The target is PilP, a pilus assembly protein from Rhodobacterales, and the sequence used here may be a single domain of it. The site considered is a patch of strands and neighbouring loops, and the binder is a nanobody of 121 residues.

Target sequence: MTQMNAGGTTPPNVASKATTRVPMSKNRPMVIGIFGPENDLTALVRLPGGKTTKVQRGERLTGKQVVRIDSEGLVLARGGREERLALP

Starting nanobody: QVQLQESGGGLVQPGGSLRLSCAASGRTLSGYTVSWFRQAPGKEREFVAVAFRFIDITFYADSVQGRFTVSRDDAKNTVYLQMNSLKPEDTAVYYCAISPRPSATPDYPYWGQGTQVTVSA

Predicted starting complex, target first:
């Protein structure tokens, strides 16, 4: 029960920080938790490499900007296009 | 139907401690995200702390970080908020809330009735 990345084995191919298959891959971030007051939500996100991080509106995630967080997920934007990541 | 019952509030001097309890009936808490909110008179309800379902991760509002600790005891079907180093600005009605999702926002569906905490100078 640690703050992040608790537990097990590291995935074998996660070492690189280079840009991966972000635009369409099955290898996208997953929202695993949302918390906070209604107008100041934080999302807890598992990245494709297994790392857990938290983001707020205005921060970047996988090269895209978090433009909105609500109780159901978050919205990323890049170059005028939006992508929604929903809680599972 | 689930019911949540908060207890453990009261009057305390600054610097003191209280432990709040949130006991559930009707459902086991182990499958739920559990959070604490508080509301002072004339203010909006504010987030205090969350313990996410199925993962051992907790977060706290900046105003209480390092002073408050949330924990759960699944055997007693109860969640606790340990509040240390209390300040007058912690005076509020404290609510526990649960969600079947990994989300702790004011929009979610099950709330306790609240317990008053008063920190008098």
């Amino acid at each position: 029960m640690t703050q992040m990345n608790a537990g097990g084995t590291t995935p074998p191919n996660v070492a690189s920080k280079a840009t991966t298959r972000v635009p369409m891959s099955k290898n996208r971030p997953m929202v695993i938790g949302i918390f906070g007051p209604e107008n100041d939500l934080t999302a807890l996100v598992r990245l494709p490499g297994g790392k857990t991080t938290k983001v707020q509106r205005g921060e970047r995630l996988t090269g895209k900007q978090v433009v909105r967080i609500d109780s159901e997920g978050l919205v990323l934007a890049r170059g005028g296009r939006e992508e929604r990541l929903a809680l599972p | 139907q689930v019911q949540l019952q908060e207890s453990g509030g009261g009057l305390v001097q600054p610097g003191g401690s209280l432990r709040l309890s949130c006991a559930a009936s009707g459902r086991t808490l182990s499958g739920y995200t559990v959070s604490w909110f508080r509301q002072a008179p004339g203010k909006e309800r504010e987030f205090v702390a969350v313990a996410f379902r199925f993962i051992d991760i907790t977060f706290y509002a900046d105003s209480v970080q390092g002073r408050f600790t949330v924990s759960r005891d699944d055997a007693k079907n109860t969640v606790y908020l340990q509040m240390n180093s209390l300040k007058p600005e912690d005076t509020a009605v404290y609510y526990c809330a649960i969600s079947p999702r990994p989300s702790a926002t004011p929009d979610y569906p099950y709330w306790g009735q609240g317990t008053q905490v008063t920190v008098s100078a």

Residues are numbered sequentially along each chain, not by an antibody scheme. All structures and outcomes here are computed rather than measured, with each change judged by how a model rates the interface. Every step is made on the working design, the best so far, and compared with it.

What does Ile55→Asn/Ala104→Glu/Asp107→Gly do to the starting nanobody, which has no reliable pose and so no contacts to assign? The variant comes out behind in the prediction and is dropped. These replacements in the binding loops CDR2 and CDR3 also leave the pose uncertain, so contacts cannot explain the result.

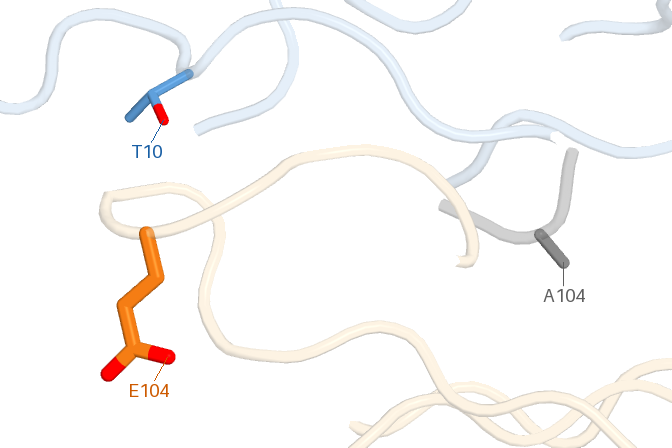
Ala104→Glu near target Thr10, with the old binder laid onto the new pose, the old side chain gray, the new one orange and target residues blue. Here and below, any dashes link polar atoms that lie close in one sampled model; the text counts only contacts that most of the models share.

How does Pro102→Phe/Pro106→Gly fare, replacing two CDR3 prolines with no known partners? It falls behind in the prediction, again without a dependable pose. Removing prolines may loosen the loop, but no contacts support that guess.

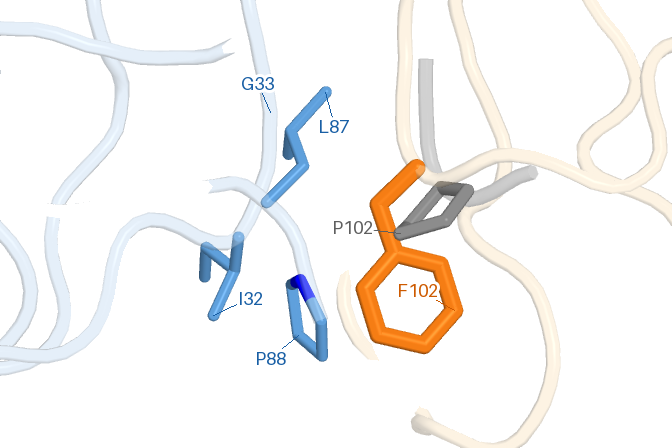
Pro102→Phe near target Ile32, Gly33, Leu87 and Pro88, with the old binder laid onto the new pose.

What about Arg101→Lys/Thr105→Ala, at two more CDR3 positions with no assigned contacts? The prediction is about level, so the start remains the working design. Lys101 does form a salt bridge with target Glu72, and Ala105 rests on target Leu41, which suggests where this loop can lie.

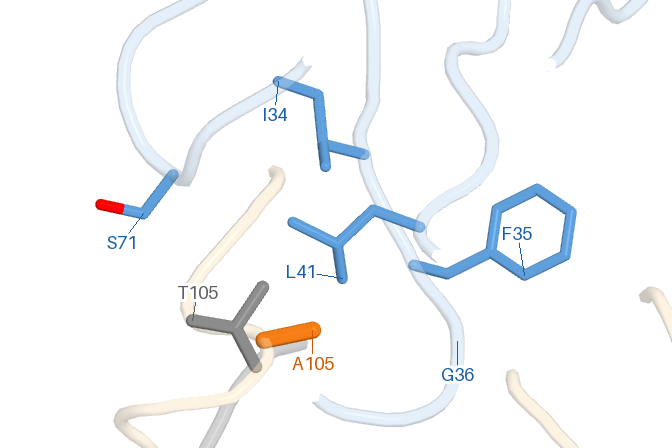
Thr105→Ala with target Ile34, Phe35, Gly36, Leu41 and Ser71.

In CDR2, where the old residues likewise have no established partners, what follows from Asp56→Asn/Phe59→Arg? The variant draws roughly even and is not kept. Asn56 makes no lasting contact, while Arg59 lies against target Phe35, as arginine's long, flat-ended side chain can do with a ring.

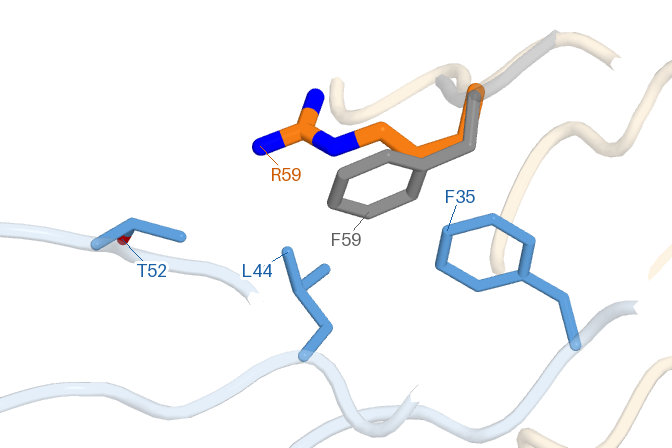
Phe59→Arg near target Phe35, Leu44 and Thr52, with the old binder laid onto the new pose.

Does Asp56→Thr/Ser103→Gly/Tyr108→Phe, still on the unplaced starting design, change the picture? The prediction hardly moves, and the start stays. Gly103 only grazes target Ile34 and the other two have no steady partner, so they seem to add little.

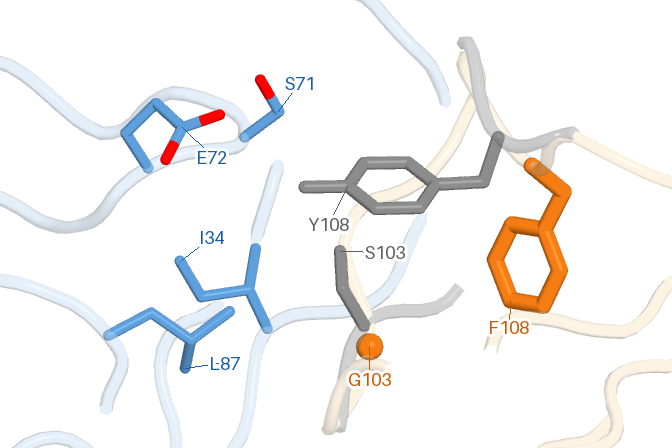
Ser103→Gly/Tyr108→Phe with target Ile34, Ser71, Glu72 and Leu87.

What happens with Arg53→Pro/Asp107→Arg, which removes a charge in CDR2 and reverses one in CDR3, neither with known contacts? This pair comes out ahead in the prediction and becomes the working design. Arg107 lies along target Glu38 and forms a salt bridge with it, where aspartate would have met a like charge. Pro53 has no steady contact but could shape its loop, so the credit cannot be assigned.

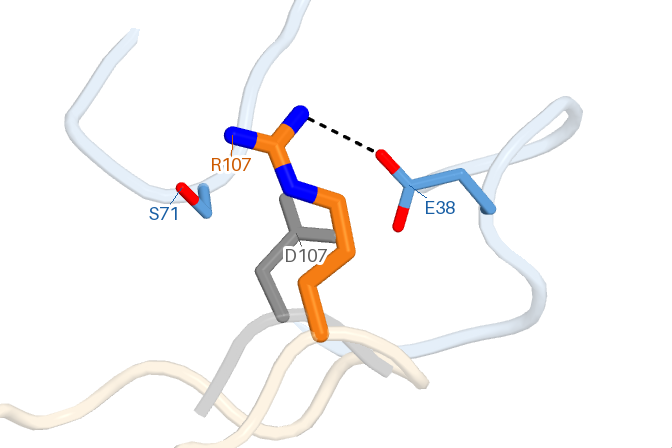
Asp107→Arg with target Glu38 and Ser71.

Tyr108 in CDR3 has no steady contact with the target, so what does Tyr108→Gly do? It comes out far ahead in the prediction and is carried forward. Gly108 has no partner either, and binder Arg101 even loses a hydrogen bond to the backbone of target Leu87. The contacts do not explain the gain, though shedding the ring or freeing the backbone may let CDR3 settle.

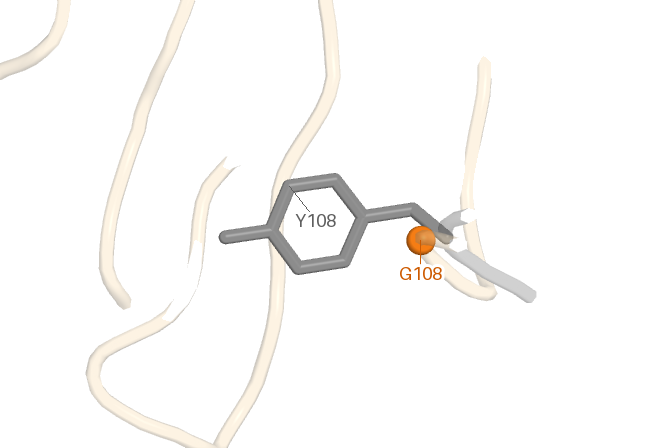
Tyr108→Gly, with no target residue close enough to be drawn.

Binder Arg101 now pairs with target Glu72, while Pro102 sits against target Ile32 and Leu87 and bonds backbone to backbone with Ile34. How does Arg101→Leu/Pro102→Asn compare? It lands far behind and is discarded. Leu101 only brushes Glu72, whereas Asn102 keeps the Ile34 bond and adds one to the backbone of Ile32. The lost salt bridge is a plausible cause, although the proline's packing goes too.

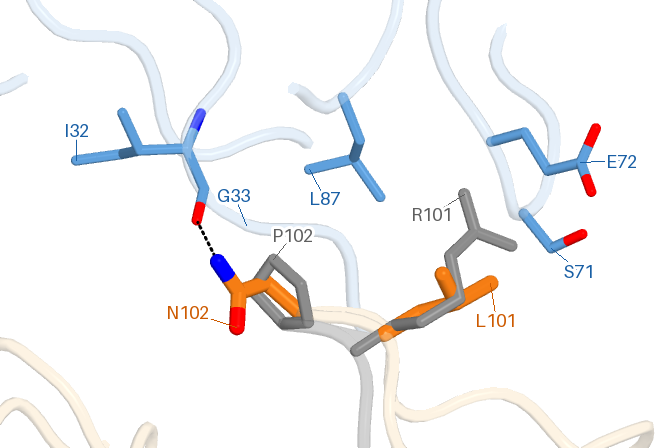
Arg101→Leu/Pro102→Asn with target Ile32, Gly33, Ser71, Glu72 and Leu87.

What comes of Phe52→Thr/Arg107→Tyr, when the CDR2 phenylalanine covers target Gly33, Phe35 and Leu44 and the arginine pairs with Glu38? The variant drops far behind in the prediction, and no reliable pose remains. Threonine is probably too small to cover that nonpolar patch, and tyrosine cannot form the salt bridge. Either loss could be responsible.

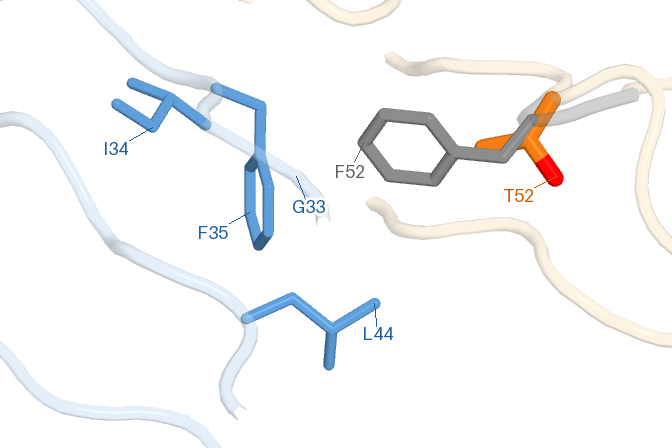
Phe52→Thr with target Gly33, Ile34, Phe35 and Leu44, the variant laid onto the earlier design's pose.

And Thr105→Trp/Arg107→His, where the threonine touches target Leu41 and Ser71 and the arginine still pairs with Glu38? This one comes out behind and is set aside. Trp105 reaches the same partners despite its bulk, and His107 meets Glu38 with a hydrogen bond in place of the salt bridge. Crowding or the loss of charge may account for the result.

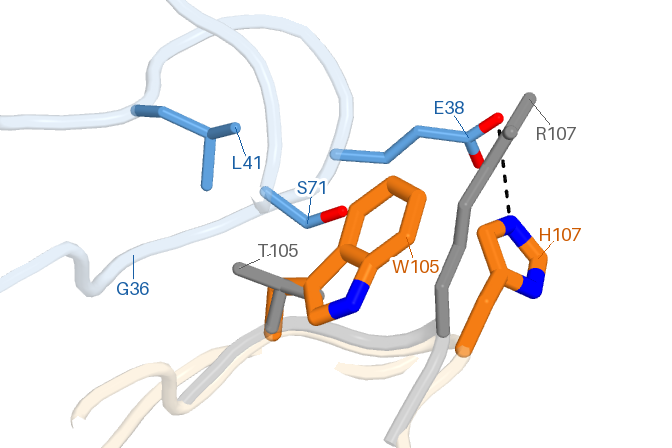
Thr105→Trp/Arg107→His with target Gly36, Glu38, Leu41 and Ser71, the old binder laid onto the new pose.

What does Pro102→Asn/Pro106→Leu/Pro109→Met do to CDR3? Pro102 contacts target Ile32, Ile34 and Leu87, Pro106 rests on target Pro37 and Glu38, and Pro109 has no steady partner. The trio comes out ahead in the prediction and becomes the working design. Asn102 again bonds to the backbones of Ile32 and Ile34, Leu106 lies against Glu38, and Met109 stays clear.

Elsewhere, binder Phe54 gains target Leu44 and Arg101 regains its bond to Leu87, while Ala104 leaves target Phe35 and Arg107 loses its salt bridge. The loop may fit the strand edge better without its prolines, but no single replacement can claim the gain.

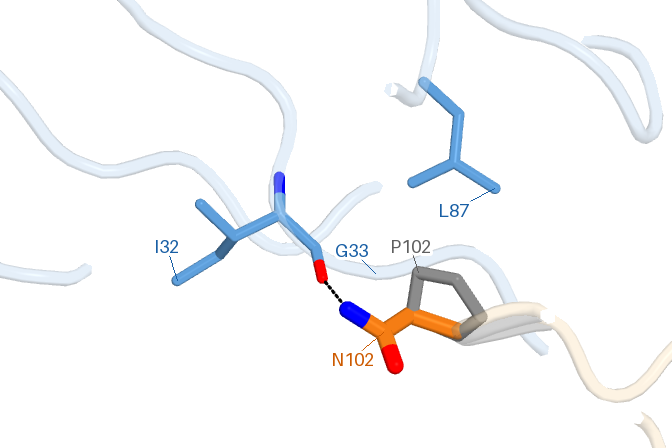
Pro102→Asn with target Ile32, Gly33 and Leu87.

Is there room for Ser103→Gln/Leu106→Tyr, where the serine skims target Ile34, Ser71 and Leu87 and the leucine leans on Glu38? The larger pair comes out behind and is not kept. Gln103 touches the same residues just as lightly, and Tyr106 hardly reaches Glu38. Binder Arg101 gains a bond to the backbone of target Pro88, but Phe54 loses Leu44, so the bulk may disturb the fit.

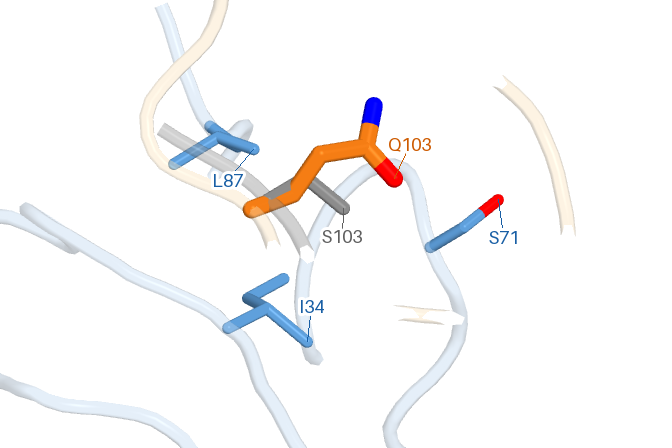
Ser103→Gln with target Ile34, Ser71 and Leu87.

How does Phe54→Tyr/Arg101→Ala/Arg107→Asn fare? Phe54 covers target Ile32 and Leu44, Arg101 bonds to the backbone of Leu87, and Arg107 just brushes Ser71. The prediction puts the variant far behind. Tyr54 and Ala101 have no steady contact, and Asn107 only grazes Glu38 and Ser71. A new bond from binder Ser103 to the backbone of Ser71 apparently cannot offset the lost contacts.

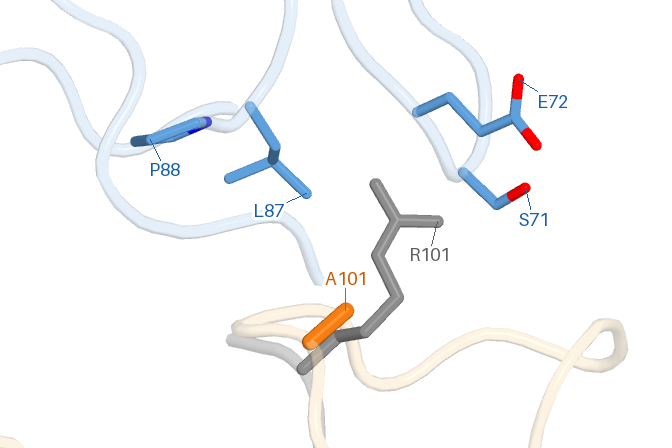
Arg101→Ala with target Ser71, Glu72, Leu87 and Pro88.

What does Arg101→Leu do alone, at the residue bonded to target Leu87? It comes out behind in the prediction, so arginine stays. Leu101 finds no steady partner, although binder Ser103 again bonds to target Ser71. This isolates position 101, which likely needs a long, positive hydrogen-bond donor to reach the acid and backbone oxygens nearby.

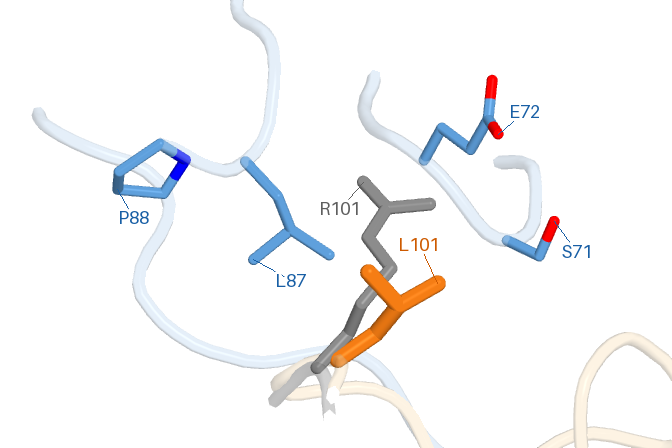
Arg101→Leu with target Ser71, Glu72, Leu87 and Pro88.

What about Val50→Ile/Asn102→Leu, where the CDR2 valine touches target Phe35 and the asparagine bonds to Ile32 and Ile34? The pair falls far behind and is dropped. Ile50 still meets Phe35, and Leu102 keeps the Ile34 backbone bond but can only lean on Ile32. Binder Phe54 loses target Ile32 and Leu44, and Thr105 loses Leu41. Either replacement may be pushing the surfaces apart.

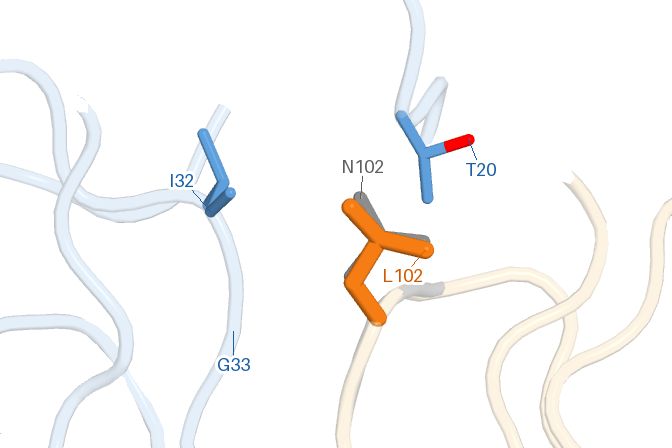
Asn102→Leu with target Thr20, Ile32 and Gly33, the old binder laid onto the new pose.

What follows from Ile57→Lys/Ser99→Asn, in CDR2 and CDR3, where neither old residue has a steady target contact? The variant comes out ahead in the prediction and is kept. The new residues have no steady partners either, but the pose shifts: binder Ser103 bonds to the backbone of target Ser71, and Ala104 loses a backbone bond with target Gly36. The effect is probably indirect, and the contacts do not settle its cause.

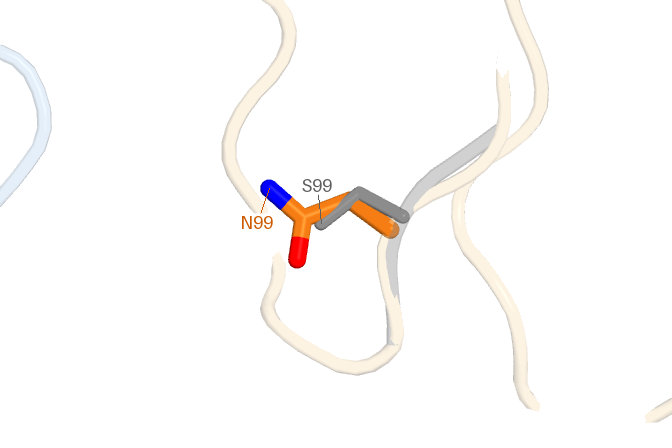
Ser99→Asn, with no target residue close enough to be drawn.

That design is the best overall, far ahead of the start in the prediction and with a confidently modelled interface. It carries Arg53→Pro/Ile57→Lys/Ser99→Asn/Pro102→Asn/Pro106→Leu/Asp107→Arg/Tyr108→Gly/Pro109→Met.

Final nanobody: QVQLQESGGGLVQPGGSLRLSCAASGRTLSGYTVSWFRQAPGKEREFVAVAFPFIDKTFYADSVQGRFTVSRDDAKNTVYLQMNSLKPEDTAVYYCAINPRNSATLRGMYWGQGTQVTVSA

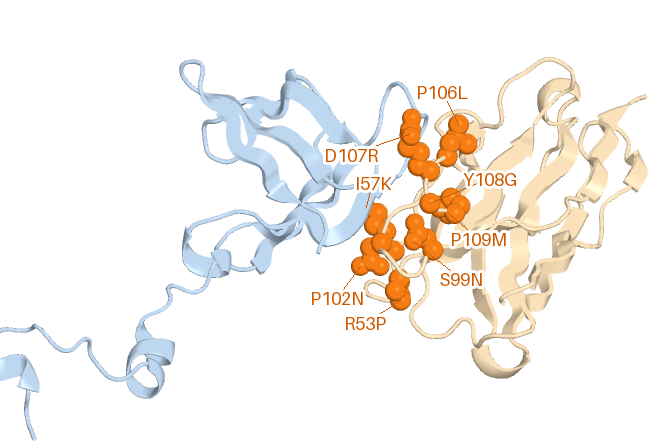
The final complex, with the target pale blue, the binder pale orange and side chains that differ from the start as orange spheres.

For this target, the predictions favor a nonpolar, largely aromatic face beside a hydrogen-bonding CDR3. Binder Phe47 in the framework, with Val50, Phe52, Phe54 and Phe59, covers the patch around target Ile32, Phe35 and Leu44. In CDR3, Asn102 and Ala104 pair backbone to backbone with target Ile34, and Asn102 also bonds to Ile32. Arg101 has the clearest side-chain role, reaching target Glu72 and the backbone of Leu87.

Further along the binder, the predictions favor a small polar Ser103 by target Ser71, a modest Thr105 on Leu41 and Leu106 against Glu38. They also favor arginine at 107, though its salt bridge does not persist, and glycine over tyrosine at 108. Leucine at 101 is the clearest thing to avoid. Bulkier residues at 50, 103 or 105, leucine at 102, tyrosine at 106, and more polar ones at 52 or 54 also warrant caution, though each was tried only alongside other replacements.